Engineer: The target is a myoglobin-like protein from Branchiostoma.

Target sequence: MSLSAADKKAVSDSWAKMSKPSFQDAGERVFLKLLKKDSTKAMFKKFKDIPRERLAGNAALREHGGKVVQALDDFIKGLDGSGHETVRNVGRIHKAAGMTNDNINLMKPILLELLDEVGCGDAKAAWDKLWNLFMTVHGDGC

Starting minibinder: SKEERIEELLEAAAIYFLFPGLYFVASHKGASRRERREAEAELIEEMREEYREFQERLREIRAA

Structure prediction before any mutation:
Amino acid sequence: MSLSAADKKAVSDSWAKMSKPSFQDAGERVFLKLLKKDSTKAMFKKFKDIPRERLAGNAALREHGGKVVQALDDFIKGLDGSGHETVRNVGRIHKAAGMTNDNINLMKPILLELLDEVGCGDAKAAWDKLWNLFMTVHGDGC
Amino acid sequence: SKEERIEELLEAAAIYFLFPGLYFVASHKGASRRERREAEAELIEEMREEYREFQERLREIRAA
């Protein structure tokens, strides 16, 4: 199971749109969307008590989101091997914490919805394949 | 509904556990192996506690 050259181009082009103008800006944008749901906000102890209108521009939120985007960028740019170790390490950490691959795979529909919101819905098939690779590599670390 | 609350909690947990994992590996990319191992052990213990709390919350919703 691998991404074709066309799949890699679709991911790369859409990722460029999603990750601009900076990783912190992109990460903040994703966090602000996800934290709109009270159930999600309540899980993040660092952010749960910050009023929603004060989350934009929050330094810890931007730094956290930027690192998340950086990790995904490493995976996408290192699909031939170097990015796999990053994801395998995440899987190992999750297994040690008692989590399952299925717990993490619940992110798939959320990711595909984000593609629609940024106008990248035509890349969904390629991202589905990318996410399946992510979960395979994540599961290897389990 | 109960089913909607369960689905929301499951999605929230997936986000909450994936993001700190990704954050950790990006933040420790240049760290020594010792520093990474020590910080990793701390993260794992925090995640274990959070995962137990999540599972208890899930049980409470299901029992209601």

Analyst: Every structure and every effect on binding discussed here is a computational prediction, not a measurement.

Engineer: What happens with Y to W at position 16 and S to P at position 27, both in the binder's first helix?

Analyst: Predicted affinity falls sharply. Binder Y16 rests against target M43 and F44, while S27 only grazes target K67. The variant cannot be placed reliably on the target, so its contacts are unknown. Proline may disrupt the helix, or tryptophan may be too bulky.

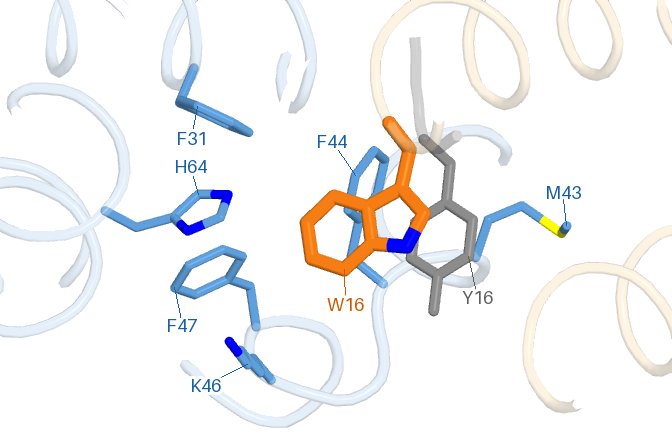
Y to W at position 16, with the old side chain gray, the new one orange, and target residues including M43 and F44 blue. Dashes in these pictures mark polar contacts in a single prediction; only those that persist from model to model count as bonds in the text.

Engineer: And in the second helix, E to N at position 40 with E to L at position 50?

Analyst: That pair is predicted to be very damaging. Binder E40 and E50 form salt bridges with target R92 and K45, respectively, and both replacements remove the negative charge. Losing that attraction may matter, but again there is no dependable model of the complex.

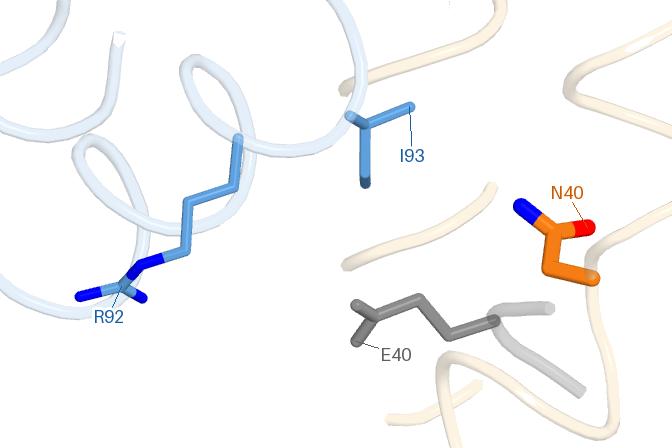
E to N at position 40, beside target R92 and I93.

Engineer: How about A to N at position 26 and I to L at position 44?

Analyst: The variant ranks far lower than the parent sequence. Binder A26 fits against target K67, Q70 and A71; asparagine hydrogen-bonds to the K67 backbone but leaves A71. Binder L44 keeps target I93 and A96 and adds A97. Elsewhere, binder L22 loses target F134 and binder L43 loses target I93, so the local gains may come at the expense of hydrophobic packing.

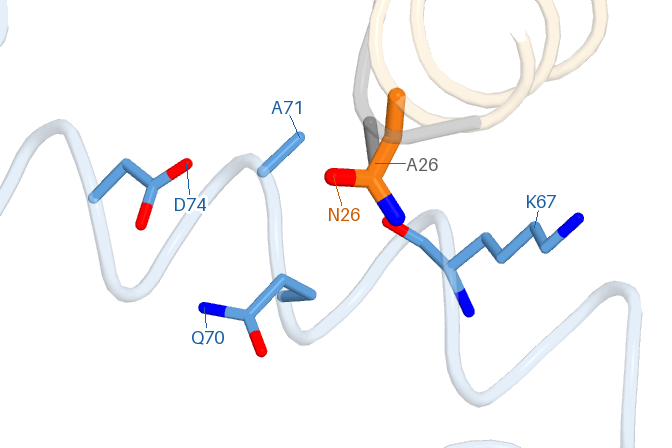
A to N at position 26, with target K67, Q70, A71 and D74.

Engineer: What about A to R at position 14 and F to R at position 17?

Analyst: Predicted affinity falls a long way. Binder A14 sits against target L106, whereas R14 only brushes target N103. Binder R17 still meets target M99 but lacks the backbone hydrogen bond that F17 makes to target H94. Long, charged side chains probably suit this largely nonpolar surface poorly.

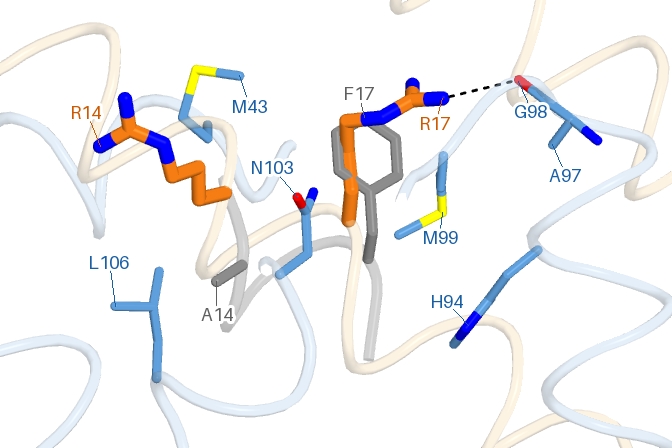
A to R at position 14 and F to R at position 17, near target H94, M99, N103 and L106.

Engineer: Suppose we take I to K at position 44 and E to A at position 53.

Analyst: Together they are predicted to be strongly damaging. Binder K44 retains the contacts with target I93 and A96 but brings a positive charge close to target R92. Binder A53 gives up the salt bridge to target K45. Added repulsion and lost attraction could both contribute.

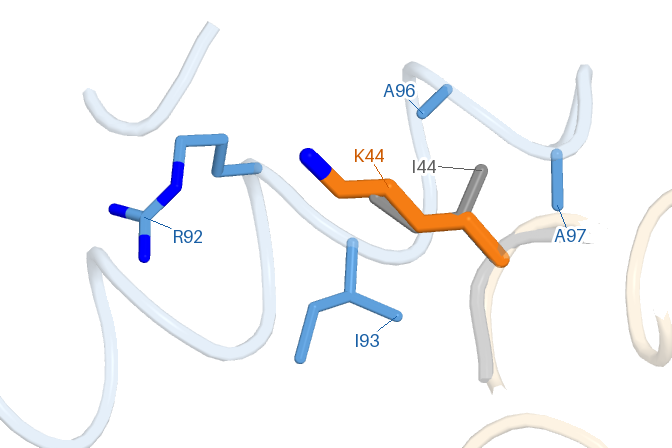
I to K at position 44, with target R92, I93, A96 and A97.

Engineer: What comes of E to R at position 7 and Y to F at position 51?

Analyst: Predicted affinity rises, and this variant becomes the parent sequence. Binder position 7 has no stable target contact before or after. Binder F51 keeps the tyrosine's packing against target G98, M99 and N103 without its hydrogen bond to N103. The hydroxyl thus seems dispensable, though the contacts don't explain the gain and neither replacement can take the credit alone.

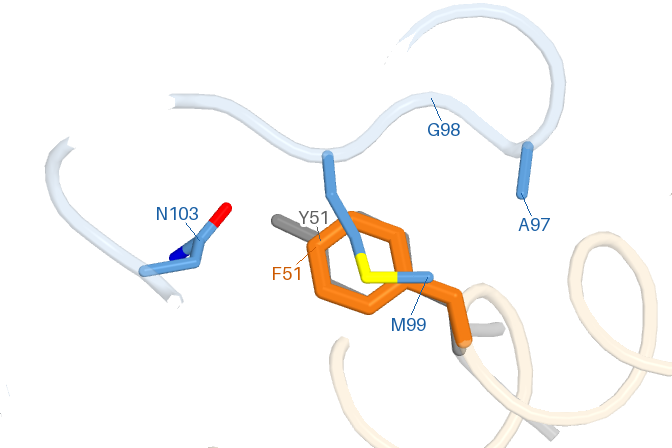
Y to F at position 51, beside target G98, M99 and N103.

Engineer: How do F to T at position 17 and F to Y at position 19 fare?

Analyst: They rank far below the new parent sequence. Binder T17 preserves the contacts with target H94 and M99. Binder F19 nestles among target F31, L34, F44 and V68; tyrosine hydrogen-bonds to target H64 but loses L34 and F44. Its hydroxyl may draw the ring away from a good hydrophobic fit, and threonine is also a weaker helix former.

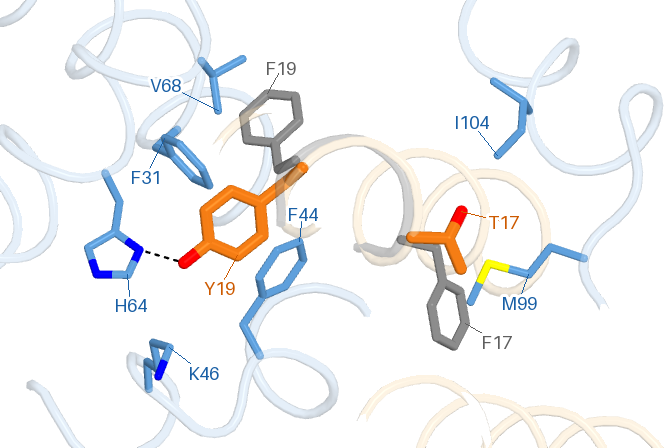
F to Y at position 19 and F to T at position 17, with target F31, H64, V68 and M99.

Engineer: And I to D at position 15 with F to L at position 19?

Analyst: Predicted affinity falls steeply. Binder I15 reaches target L34, T40, F44, M107 and I110, of which aspartate keeps only L34 and T40. Binder L19 holds target F31 and V68 but lets go of L34 and F44. The likely costs are a charge in oily surroundings and an underfilled pocket.

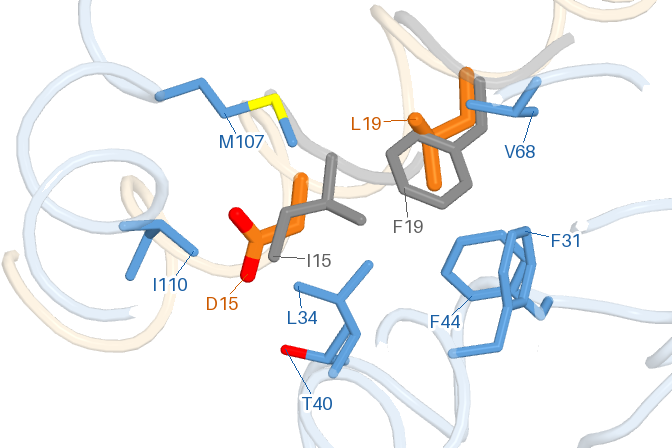
I to D at position 15 and F to L at position 19, among target F31, L34, T40, F44 and V68.

Engineer: What about E to V at position 11 and E to M at position 50?

Analyst: This variant ranks lower. Binder V11 keeps target I110 and adds L34, but loses the glutamate's salt bridge to target K37, which pairs with binder E8 instead. Binder position 50 trades a faint contact with target K45 for one with M43. Binder A12 and A14 also lose packing, suggesting a less snug first helix.

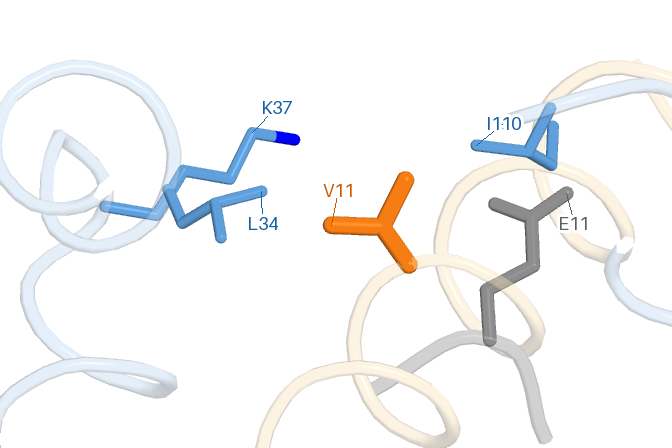
E to V at position 11, with target L34, K37 and I110.

Engineer: What follows from L to F at position 22 and A to L at position 26?

Analyst: The combination is predicted to be severely damaging. Binder L22 lies against target V68, A71, L72 and F134; phenylalanine keeps only F134 and meets F75 and V90. Binder position 26 moves from target K67, Q70 and A71 to D74 and T86. The whole binder shifts, probably because the larger side chains do not fit the original space.

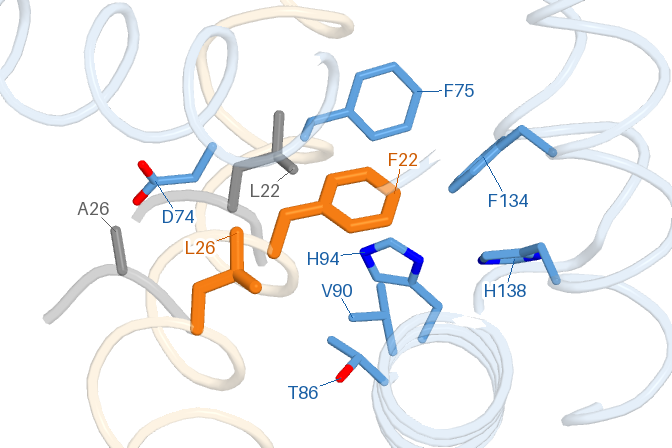
L to F at position 22 and A to L at position 26, near target D74, F75, T86, V90 and F134.

Engineer: And A to L at position 12 with K to H at position 29?

Analyst: There is a large fall in predicted affinity. Binder A12 sits against target S39 and T40, but with leucine the binder is displaced and L12 meets target F31, L34 and F44. Binder H29, in the loop, loses the lysine's salt bridge to target D74. Position 12 may lack room, although the missing bridge could also loosen the binder.

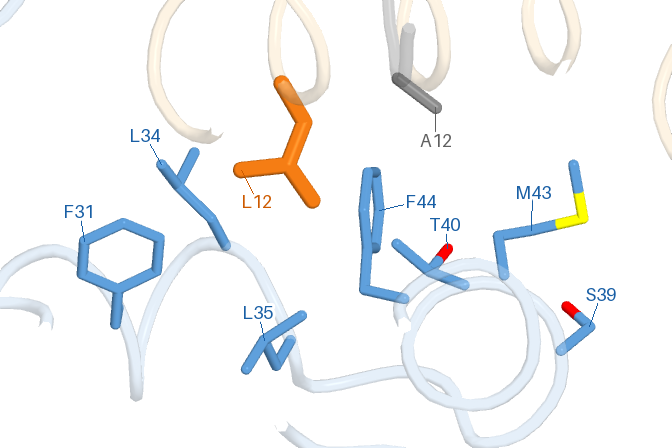
A to L at position 12, with target F31, L34, S39, T40 and F44.

Engineer: How does K to A at position 29 do alongside I to L at position 44?

Analyst: It ranks below the parent sequence. Binder A29 cannot pair with target D74, while binder L44 again adds target A97 to I93 and A96. Both variants that remove K29 fare worse, as do both carrying L44, but none isolates either effect.

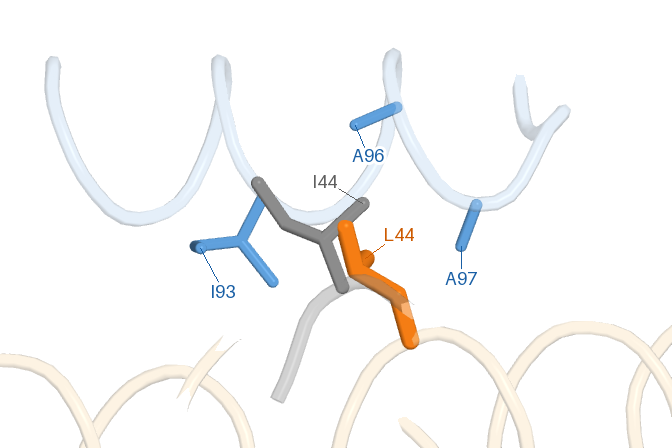
I to L at position 44, beside target I93, A96 and A97.

Engineer: What about F to W at position 19 and F to I at position 51?

Analyst: Those are predicted to be highly damaging. Binder W19 keeps the phenylalanine's partners and adds target V30 and H64, while binder I51 exchanges target N103 for A97. Meanwhile binder L22 loses target F134, and binder A26 loses target Q70 and A71. The bigger ring may lever the helix outward, so touching more residues need not mean fitting better.

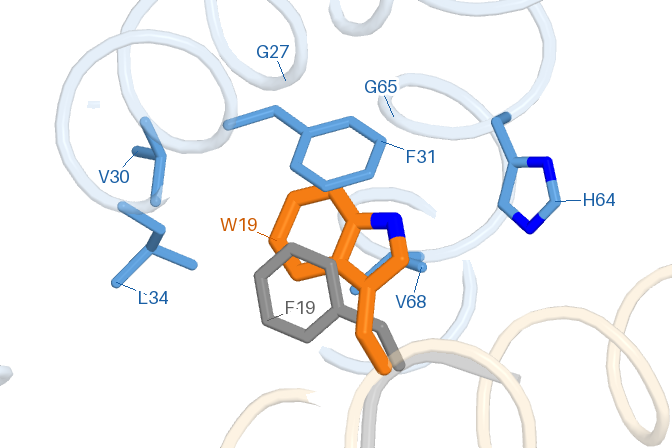
F to W at position 19, among target V30, F31, L34, H64 and V68.

Engineer: And F to E at position 17 with F to A at position 19?

Analyst: The variant ranks much lower. Binder E17 maintains the contacts with target H94 and M99, but binder A19 only skims target F31, H64 and V68. Removing the ring plausibly leaves the hydrophobic pocket mostly empty, and the new charge at position 17 may add a penalty.

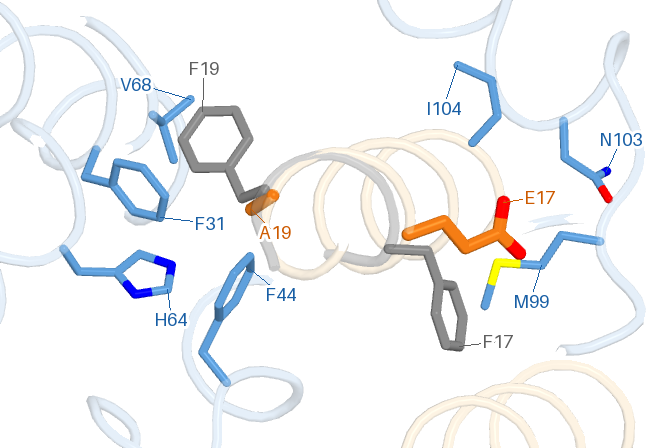
F to A at position 19 and F to E at position 17, with target F31, H64, V68 and M99.

Engineer: What happens with V to Q at position 25 and E to Q at position 40?

Analyst: The pair is predicted to be advantageous, and both enter the parent sequence. Binder Q25 stays against target T86 and N89, drops V90 and gains a hydrogen bond to N89. Binder Q40 keeps target I93 and swaps the R92 salt bridge for its own hydrogen bond to N89. Amides both donate and accept hydrogen bonds, which may suit this asparagine, though the separate contributions are unknown.

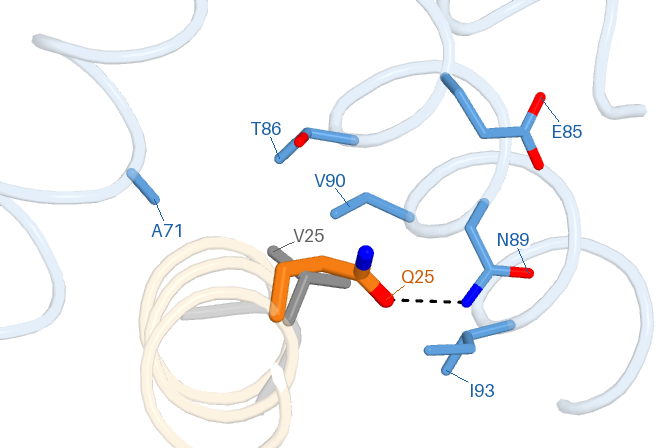
V to Q at position 25, near target T86, N89 and V90.

Engineer: How about E to V at position 11 with I to T at position 44?

Analyst: Predicted affinity falls greatly. Binder V11 touches target L106 and I110 but again forfeits the bridge to K37. Binder T44 keeps target A96 and loses I93, presumably because threonine is shorter and more polar than isoleucine.

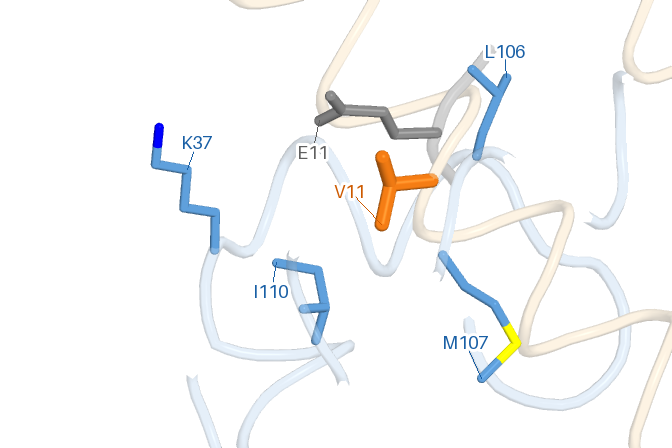
E to V at position 11, with target K37, L106 and I110.

Engineer: Which design is best overall?

Analyst: The one combining E to R at position 7, V to Q at position 25, E to Q at position 40 and Y to F at position 51. It ranks far higher than the start, and its interface is predicted with confidence.

Final sequence: SKEERIRELLEAAAIYFLFPGLYFQASHKGASRRERREAQAELIEEMREEFREFQERLREIRAA

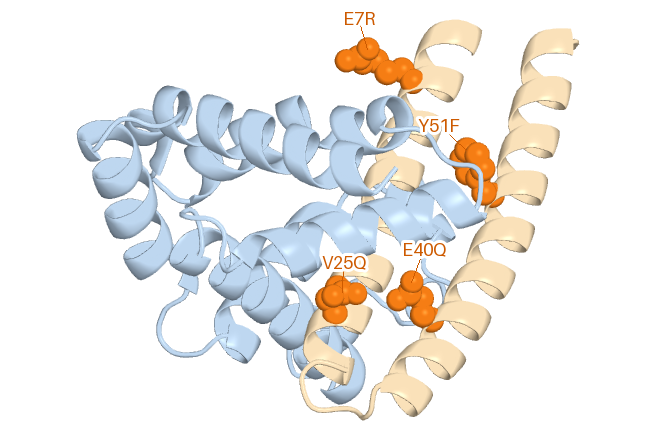
The whole final complex, with the target pale blue, the binder pale orange and the side chains that differ from the start as orange spheres.

Engineer: So what does this target want from a binder?

Analyst: Because the replacements come in pairs, preferences at single positions are inferences. The predictions favor a first helix with closely fitted hydrophobic side chains: binder I15 and F19 toward target L34 and its neighbors, and binder L18 and L22 toward target F134. They favor keeping alanine at binder positions 12, 14 and 26, and the aromatic Y16 and F17. On the second helix, binder I44 and M47 cover target I93, and binder F51 covers target M99.

Around that core, the predictions favor matched polar partners: binder E11 with target K37, binder K29 with target D74, and binder Q25 and Q40 with target N89. They argue against charges in the hydrophobic core, a positive charge near target R92, extra bulk at binder positions 12, 22 and 26, and a larger, smaller or more polar side chain in place of binder F19.